Q: The target is cytochrome c from Gammaproteobacteria: MMFFIGATWFAVSSALAPALTHAADQAEPLALRSIMQDMKRDMQTITGAIAEEDWKTIVELAPKVATHPEPPLGEKMRVMAYLGTDAAKFKGFDAQTHQAAQALETAAKQADGLGAIAAFAKVQSSCLACHQNFRSSFVSHFYEQK

The starting antibody Fv, numbered sequentially along each chain, is: VH: EVQLVESGGGLVQPGGSLRLSCAASEFTSSDLWSSWVRQAPGKGLEWVSVIGKNGKTYYADSVKGRFTISRDNSKNTLYLQMNSLRAEDTGVYYCARYNDEYPYYWGQGTLVTVSS VL: DIQMTQSPSSLSASVGDRVTITCQASQDIKGVINWYQQKPGKAPKLLIFDAKYLHTGVPSRFSASGSGTDFTFTISSLQPEDIATYYCHQLAEPPYTFGQGTRLEIK

A model of the two together, with the target as the first chain:
Amino acid sequence: MMFFIGATWFAVSSALAPALTHAADQAEPLALRSIMQDMKRDMQTITGAIAEEDWKTIVELAPKVATHPEPPLGEKMRVMAYLGTDAAKFKGFDAQTHQAAQALETAAKQADGLGAIAAFAKVQSSCLACHQNFRSSFVSHFYEQK
Amino acid sequence: EVQLVESGGGLVQPGGSLRLSCAASEFTSSDLWSSWVRQAPGKGLEWVSVIGKNGKTYYADSVKGRFTISRDNSKNTLYLQMNSLRAEDTGVYYCARYNDEYPYYWGQGTLVTVSS
Amino acid sequence: DIQMTQSPSSLSASVGDRVTITCQASQDIKGVINWYQQKPGKAPKLLIFDAKYLHTGVPSRFSASGSGTDFTFTISSLQPEDIATYYCHQLAEPPYTFGQGTRLEIK
Repeated sequence: MMFFIGATWFAVSSALAPALTHAADQAEPLALRSIMQDMKRDMQTITGAIAEEDWKTIVELAPKVATHPEPPLGEKMRVMAYLGTDAAKFKGFDAQTHQAAQALETAAKQADGLGAIAAFAKVQSSCLACHQNFRSSFVSHFYEQK
Repeated sequence: EVQLVESGGGLVQPGGSLRLSCAASEFTSSDLWSSWVRQAPGKGLEWVSVIGKNGKTYYADSVKGRFTISRDNSKNTLYLQMNSLRAEDTGVYYCARYNDEYPYYWGQGTLVTVSS
Repeated sequence: DIQMTQSPSSLSASVGDRVTITCQASQDIKGVINWYQQKPGKAPKLLIFDAKYLHTGVPSRFSASGSGTDFTFTISSLQPEDIATYYCHQLAEPPYTFGQGTRLEIK
């Protein structure tokens, strides 16, 4: 069965047409949402892996939590413009998550279960702190009607 | 296509006051982050003030207590109230503004001259 | 306050040369740094945001990198239209300071 690729050429229009396609602009979620959903899935898997002493799985997933993909350039610019004077604070939470996920990987390589629990708690607390500071206003700005 | 236009500059005596405005040329979303930057003749850029998306304001030490940044979203306009002006406040004042549609635009600048 | 030390203060180079400008922050700025070009008599223009991302429409000969306190801006092959003064600008903490500027001229 051949792939049907309907109308793949819309993407260029959105950059040039604020007056033309309000509905199309409202329909597209940020790539950042998908990136965060993937991190959530990985964190859920790590929880089970710690309990099962599945260190191989933690070693595979911790780097993905530590270093998530960057959103597309246009979205990166919009997010940085939104963060504005809070950009360094946001990046500070991201760095804390990165460091904690690296510690988790190290503990898993050493089969250090208590070390892995402590490091994973720091991953969770860093994510929570970032969301407490930014999630509500971010969701309101990017996903609710203005 | 969106253009920022500063106005309100001019010649003023030391101790005087001026109010600068920065207006967008067409309707846009509300600003997220808006700032004033100045440049003395023949010198580099100096950050003056910023107002953030939640209304938080920040000022350079050299202007704190004398200058007030504000905005009026209904007019899509950024303001800088400058009081107790000094000779060292002389320069071209630029606004720079952000929103979702038009991230980070500079205006063309308005000249402020403070001299006797 | 975060001080931004920009080097060199002026630079003369030939068309086609690789040009490098540096900024050093007095403390970690988390990569929250922009680079601007200002041509004589004109407003500044954003070239690079967030340490390394080219703004839309900026030629690929411009690039930047760095982290922590040390940042580098590069023109890979200097063109005559690149005559300008270049500034770095930290946006990590108020006061949001600029570097002193680098005046770039063609030999």

A: All structures and outcomes here are computed predictions, unconfirmed by experiment.

Q: What does the first trial, heavy-chain W33T with light-chain K30L, do?

A: It is predicted to bind better and becomes the baseline. In CDR-L1, leucine keeps the backbone hydrogen bond to target K91 and trades contact with G92 for A88, a suitable nonpolar partner. In CDR-H1, threonine only grazes target G84, where tryptophan rested. Heavy-chain hydrogen bonds to target Y82 and H141 disappear, and neither edit can be credited alone.

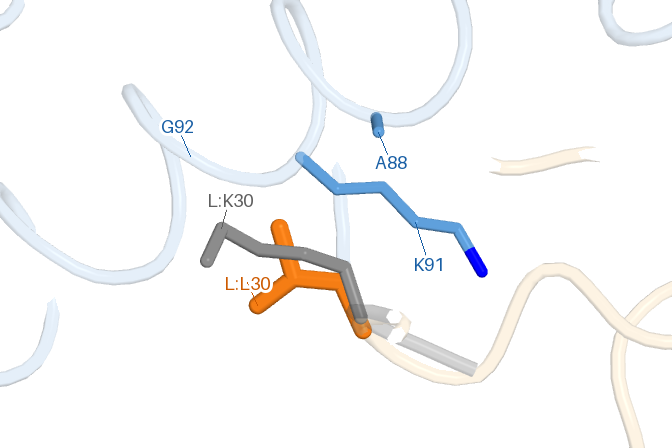
Light-chain K30L beside target A88, K91 and G92, with the old side chain gray, the new orange and the target blue. Dashes in these pictures mark polar contacts in a single prediction; the description keeps to bonds found in a majority of the models.

Q: What about heavy-chain L32F?

A: It is predicted to be neutral, so the baseline stays. Either CDR-H1 side chain only skims target A81, Y82 and H141. Heavy-chain K53 loses its salt bridge to target D86 without evident cost.

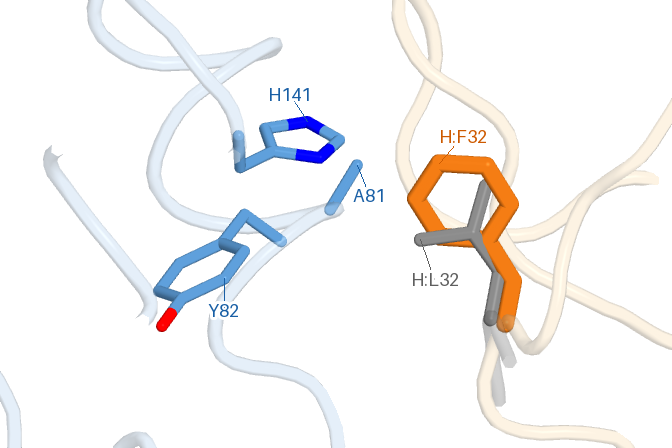
Heavy-chain L32F beside target A81, Y82 and H141.

Q: And light-chain L30K/V32T?

A: Predicted affinity decreases. Lysine retains leucine's contacts and adds target G92, but threonine loosens valine's fit against target A87, A88 and K91. A hydroxyl may suit this alanine-rich patch poorly, though the edits are not separated.

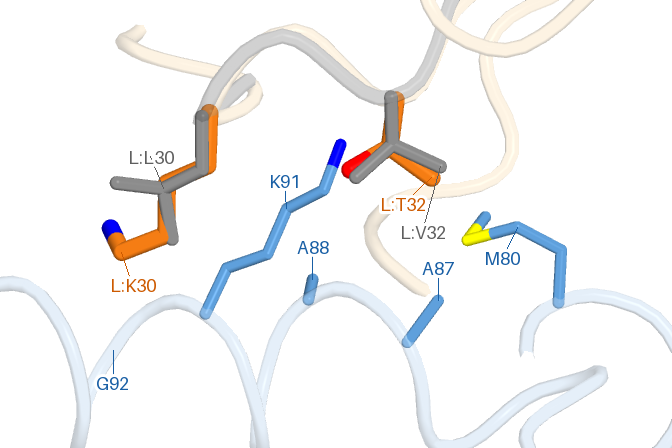
Light-chain L30K/V32T beside target A87, A88, K91 and G92.

Q: How does light-chain G31M/F49H/L54V/Y96F fare?

A: It is predicted to bind worse. The antibody shifts position, and framework residue 49 leaves target L73, K76, M77 and M80, perhaps because histidine is too polar there. Methionine reaches target Q99, valine makes no stable contact, and phenylalanine keeps tyrosine's contact with target T85.

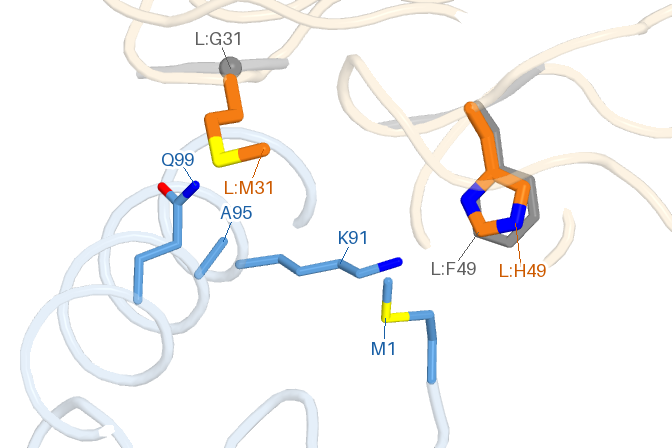
Light-chain G31M/F49H near target K91, A95 and Q99, with the old binder overlaid on the new pose.

Q: What follows from heavy-chain E101D with light-chain L30Y/G31P/A92S?

A: Predicted affinity decreases sharply. Tyrosine still lies against target A88 and K91, but the backbone hydrogen bond to K91 is gone, possibly because the neighboring proline constrains CDR-L1. The aspartate and serine remain peripheral.

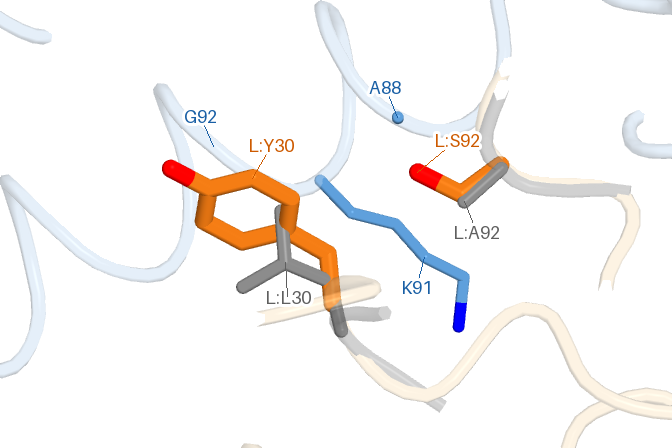
Light-chain L30Y/A92S beside target A88, K91 and G92.

Q: And light-chain G31A/F49Y/Y53M/Y96E?

A: The calculation strongly disfavors it. No reliable placement emerges, so the new contacts are unknown. In the baseline, light-chain F49 and Y53 cover target L73 and K76, that tyrosine hydrogen-bonds to target E70, and light-chain Y96 meets target T85. Disturbing these aromatics together may be the problem.

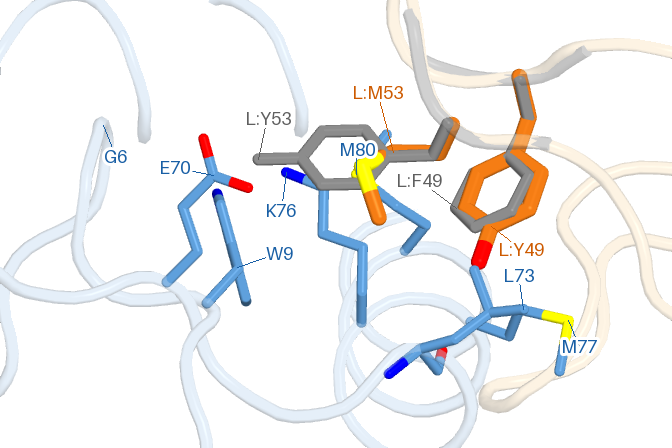
Light-chain F49Y/Y53M overlaid on the earlier pose, near target E70, L73, K76 and M77.

Q: What does heavy-chain L32F/K53R do?

A: Predicted affinity is essentially unchanged, and the baseline stands. Phenylalanine settles against target A81. In CDR-H2, arginine stays against target Y82 and swaps lysine's D86 salt bridge for a hydrogen bond to H141, plausibly an even exchange.

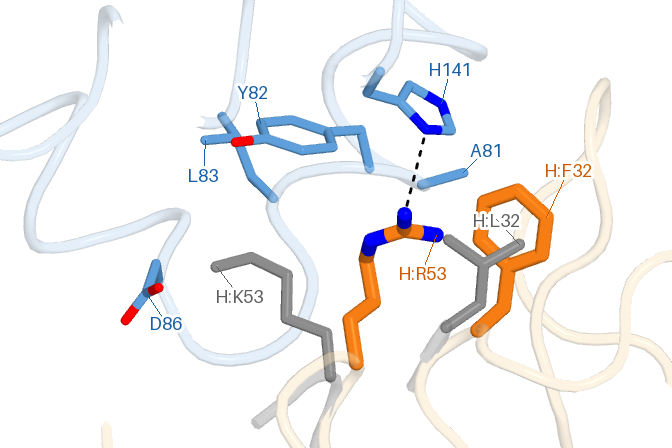
Heavy-chain L32F/K53R beside target A81, Y82, D86 and H141.

Q: How about heavy-chain D100R with light-chain L30I/D50S/Y96D?

A: It is predicted to be highly deleterious. The complex is too uncertain to read, but serine cannot reproduce the salt bridges from light-chain D50 to target K76 and K91. Removing the ring beside target T85, or adding positive charge near target R78, could also contribute.

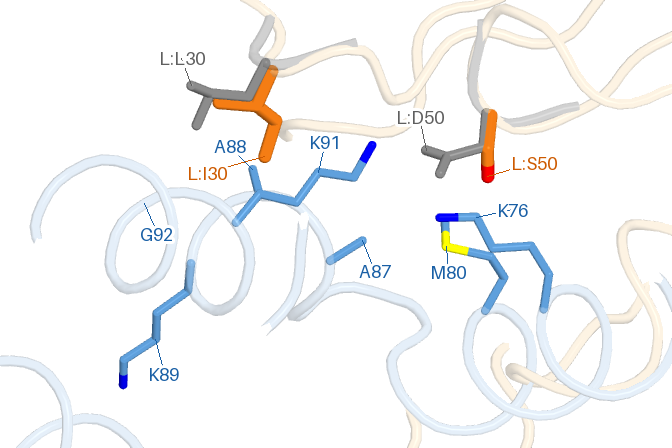
Light-chain L30I/D50S overlaid on the earlier pose, near target K76, M80, A88 and K91.

Q: And light-chain L30R/G31N/V32L/F49Y?

A: It is predicted to bind far worse, with no dependable orientation. The edits alter both the CDR-L1 stretch facing target A87, A88 and K91 and the ring over target L73 and M77. The contacts cannot single out a cause.

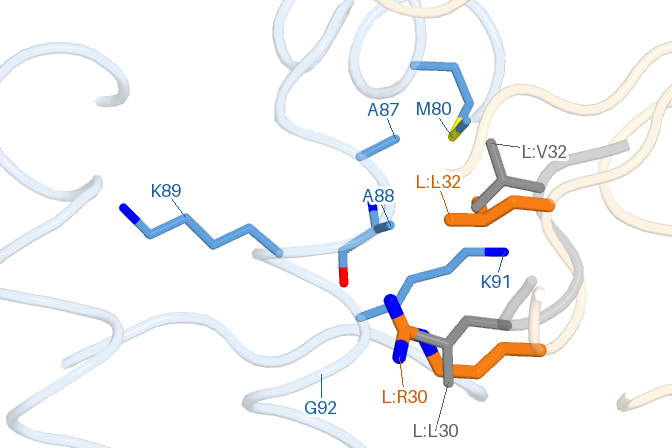
Light-chain L30R/V32L overlaid on the earlier pose, near target A87, A88 and K91.

Q: What about heavy-chain L32P with light-chain F49L/D50F/Y53F?

A: This is predicted to diminish binding greatly. The geometry is unresolved, but the new phenylalanines lack the charge that paired with target K76 and K91 and the hydroxyl suited to target E70. Losing those CDR-L2 polar groups is a plausible cause.

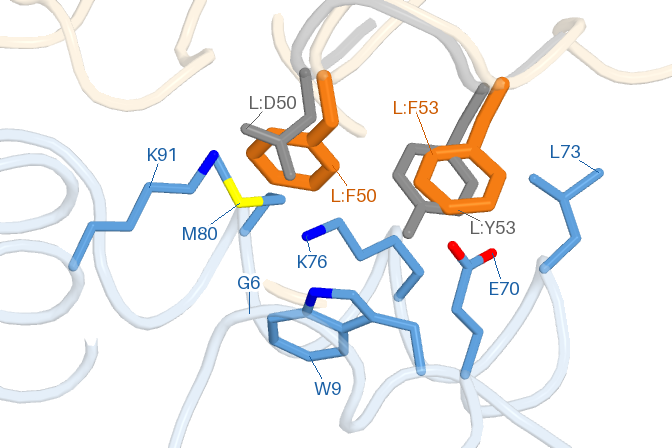
Light-chain D50F/Y53F overlaid on the earlier pose, near target E70, K76 and K91.

Q: What comes of heavy-chain L32F/K53R/P103N with light-chain H55Y?

A: Predicted affinity increases, and all four edits enter the baseline. The CDR-L2 tyrosine rests on target M77, which histidine only brushed, while asparagine in CDR-H3 gives up proline's contact there. Phenylalanine meets target H141, and arginine keeps Y82 without the D86 salt bridge. Heavy-chain Y102 gains target R78 and a hydrogen bond to H141, and heavy-chain Y58 gains target T85. Since L32F/K53R alone is neutral, P103N or H55Y probably matters, perhaps in combination with the rest.

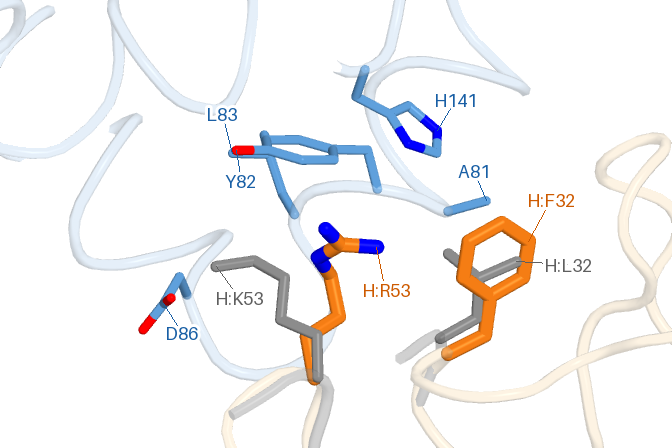
Heavy-chain L32F/K53R beside target Y82, D86 and H141.

Q: And heavy-chain G52V?

A: It is predicted to be neutral and is not kept. The CDR-H2 valine engages target T85 as heavy-chain V50 and Y58 release it, apparently replacing contact rather than adding it. Heavy-chain Y102 gains target M77 and M80, while heavy-chain F32 loses target H141.

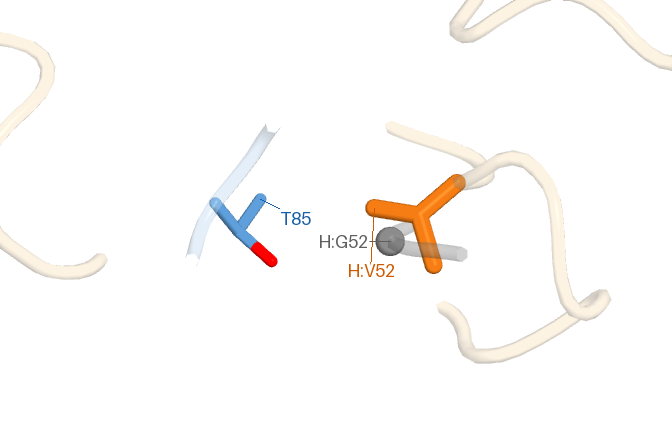
Heavy-chain G52V beside target T85.

Q: How does heavy-chain Y102K with light-chain Y55F fare?

A: The calculation disfavors it. Lysine stays against target R78, bringing like charges together, and loses tyrosine's A81 contact and H141 hydrogen bond. Phenylalanine preserves contact with target M77, making lysine the likelier cause, though that is not isolated.

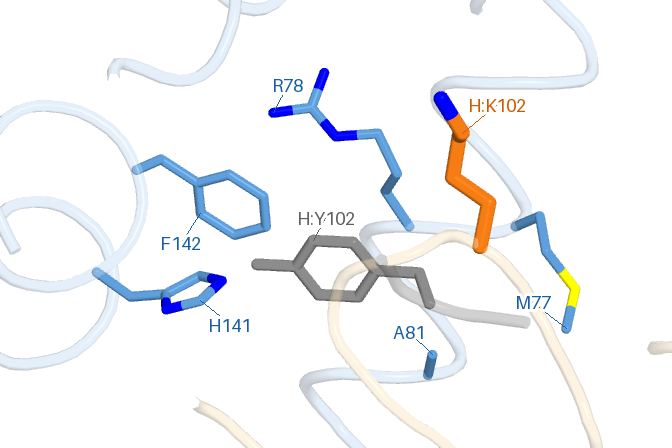
Heavy-chain Y102K beside target M77, R78, A81 and H141.

Q: What about light-chain V32L alone?

A: It is predicted to boost binding and joins the baseline. Leucine touches the same target A87, A88 and K91 as valine, perhaps filling the space more fully. Heavy-chain Y102 also shifts from target R78 and H141 to M77 and M80. The earlier group containing V32L thus conceals an edit that is favorable in this setting.

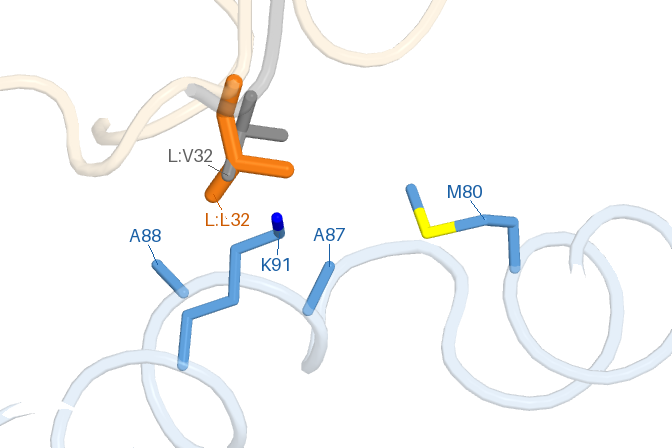
Light-chain V32L beside target M80, A87, A88 and K91.

Q: And heavy-chain Y102W with light-chain Y55K?

A: Predicted affinity decreases steeply. Tryptophan retains target M77, M80 and A81, but lysine abandons M77, suggesting that the methionine prefers a ring there. Tryptophan's bulk may matter too, as heavy-chain R53 loses its hydrogen bond to target H141 and heavy-chain Y98 leaves target A81.

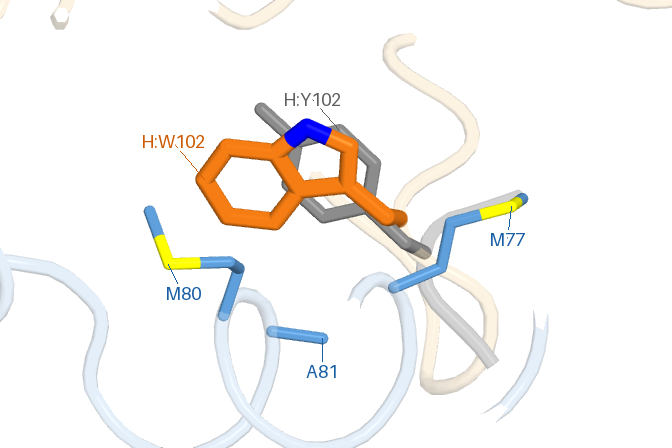
Heavy-chain Y102W beside target M77, M80 and A81.

Q: What does light-chain L32K do?

A: It is predicted to bind far worse, and the antibody cannot be placed reliably. This single edit probably forces a charge into leucine's nonpolar site against target A87 and A88, next to the positive K91.

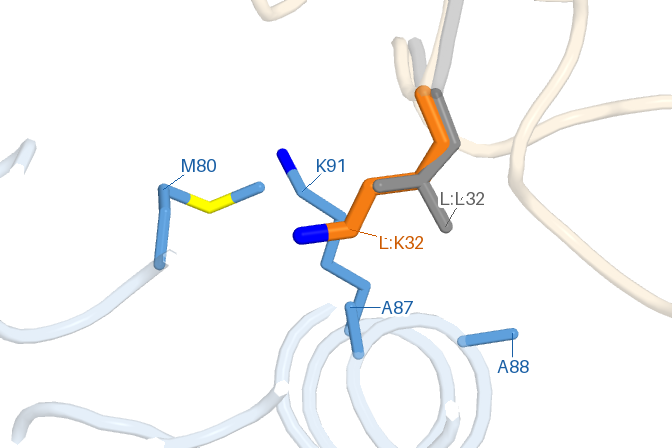
Light-chain L32K overlaid on the earlier pose, near target A87, A88 and K91.

Q: Which design is best overall?

A: The one carrying heavy-chain L32F/W33T/K53R/P103N and light-chain K30L/V32L/H55Y. It is predicted to bind far better than the start, with a confidently modelled interface.

Its sequence is: VH: EVQLVESGGGLVQPGGSLRLSCAASEFTSSDFTSSWVRQAPGKGLEWVSVIGRNGKTYYADSVKGRFTISRDNSKNTLYLQMNSLRAEDTGVYYCARYNDEYNYYWGQGTLVTVSS VL: DIQMTQSPSSLSASVGDRVTITCQASQDILGLINWYQQKPGKAPKLLIFDAKYLYTGVPSRFSASGSGTDFTFTISSLQPEDIATYYCHQLAEPPYTFGQGTRLEIK

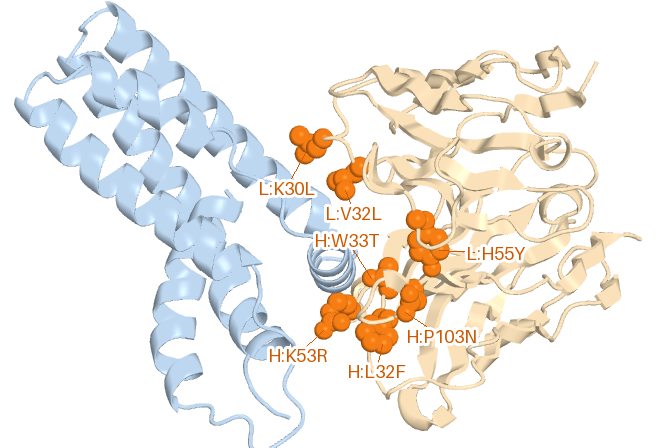
The final complex, with the target pale blue, the binder pale orange and side chains that differ from the start as orange spheres.

Q: What does this target want from a binder?

A: The predictions favor leucines at light-chain 30 and 32 against the patch formed by target A87, A88 and K91, with the clearest evidence at 32. Grouped edits suggest keeping acidic light-chain D50 between target K76 and K91, light-chain Y53 hydrogen-bonded to target E70, and the rings of light-chain F49 and Y55 over the hydrophobic L73 and M77 surface. Heavy-chain Y102 adds a ring across target M77, M80 and A81, while heavy-chain 53 accepts lysine or arginine against target Y82.

The calculation disfavors lysine at light-chain 32 most clearly. It also disfavors combinations that remove the charge at light-chain 50, replace light-chain G31 or F49, make light-chain 96 acidic, or put lysine at light-chain 55 or heavy-chain 102.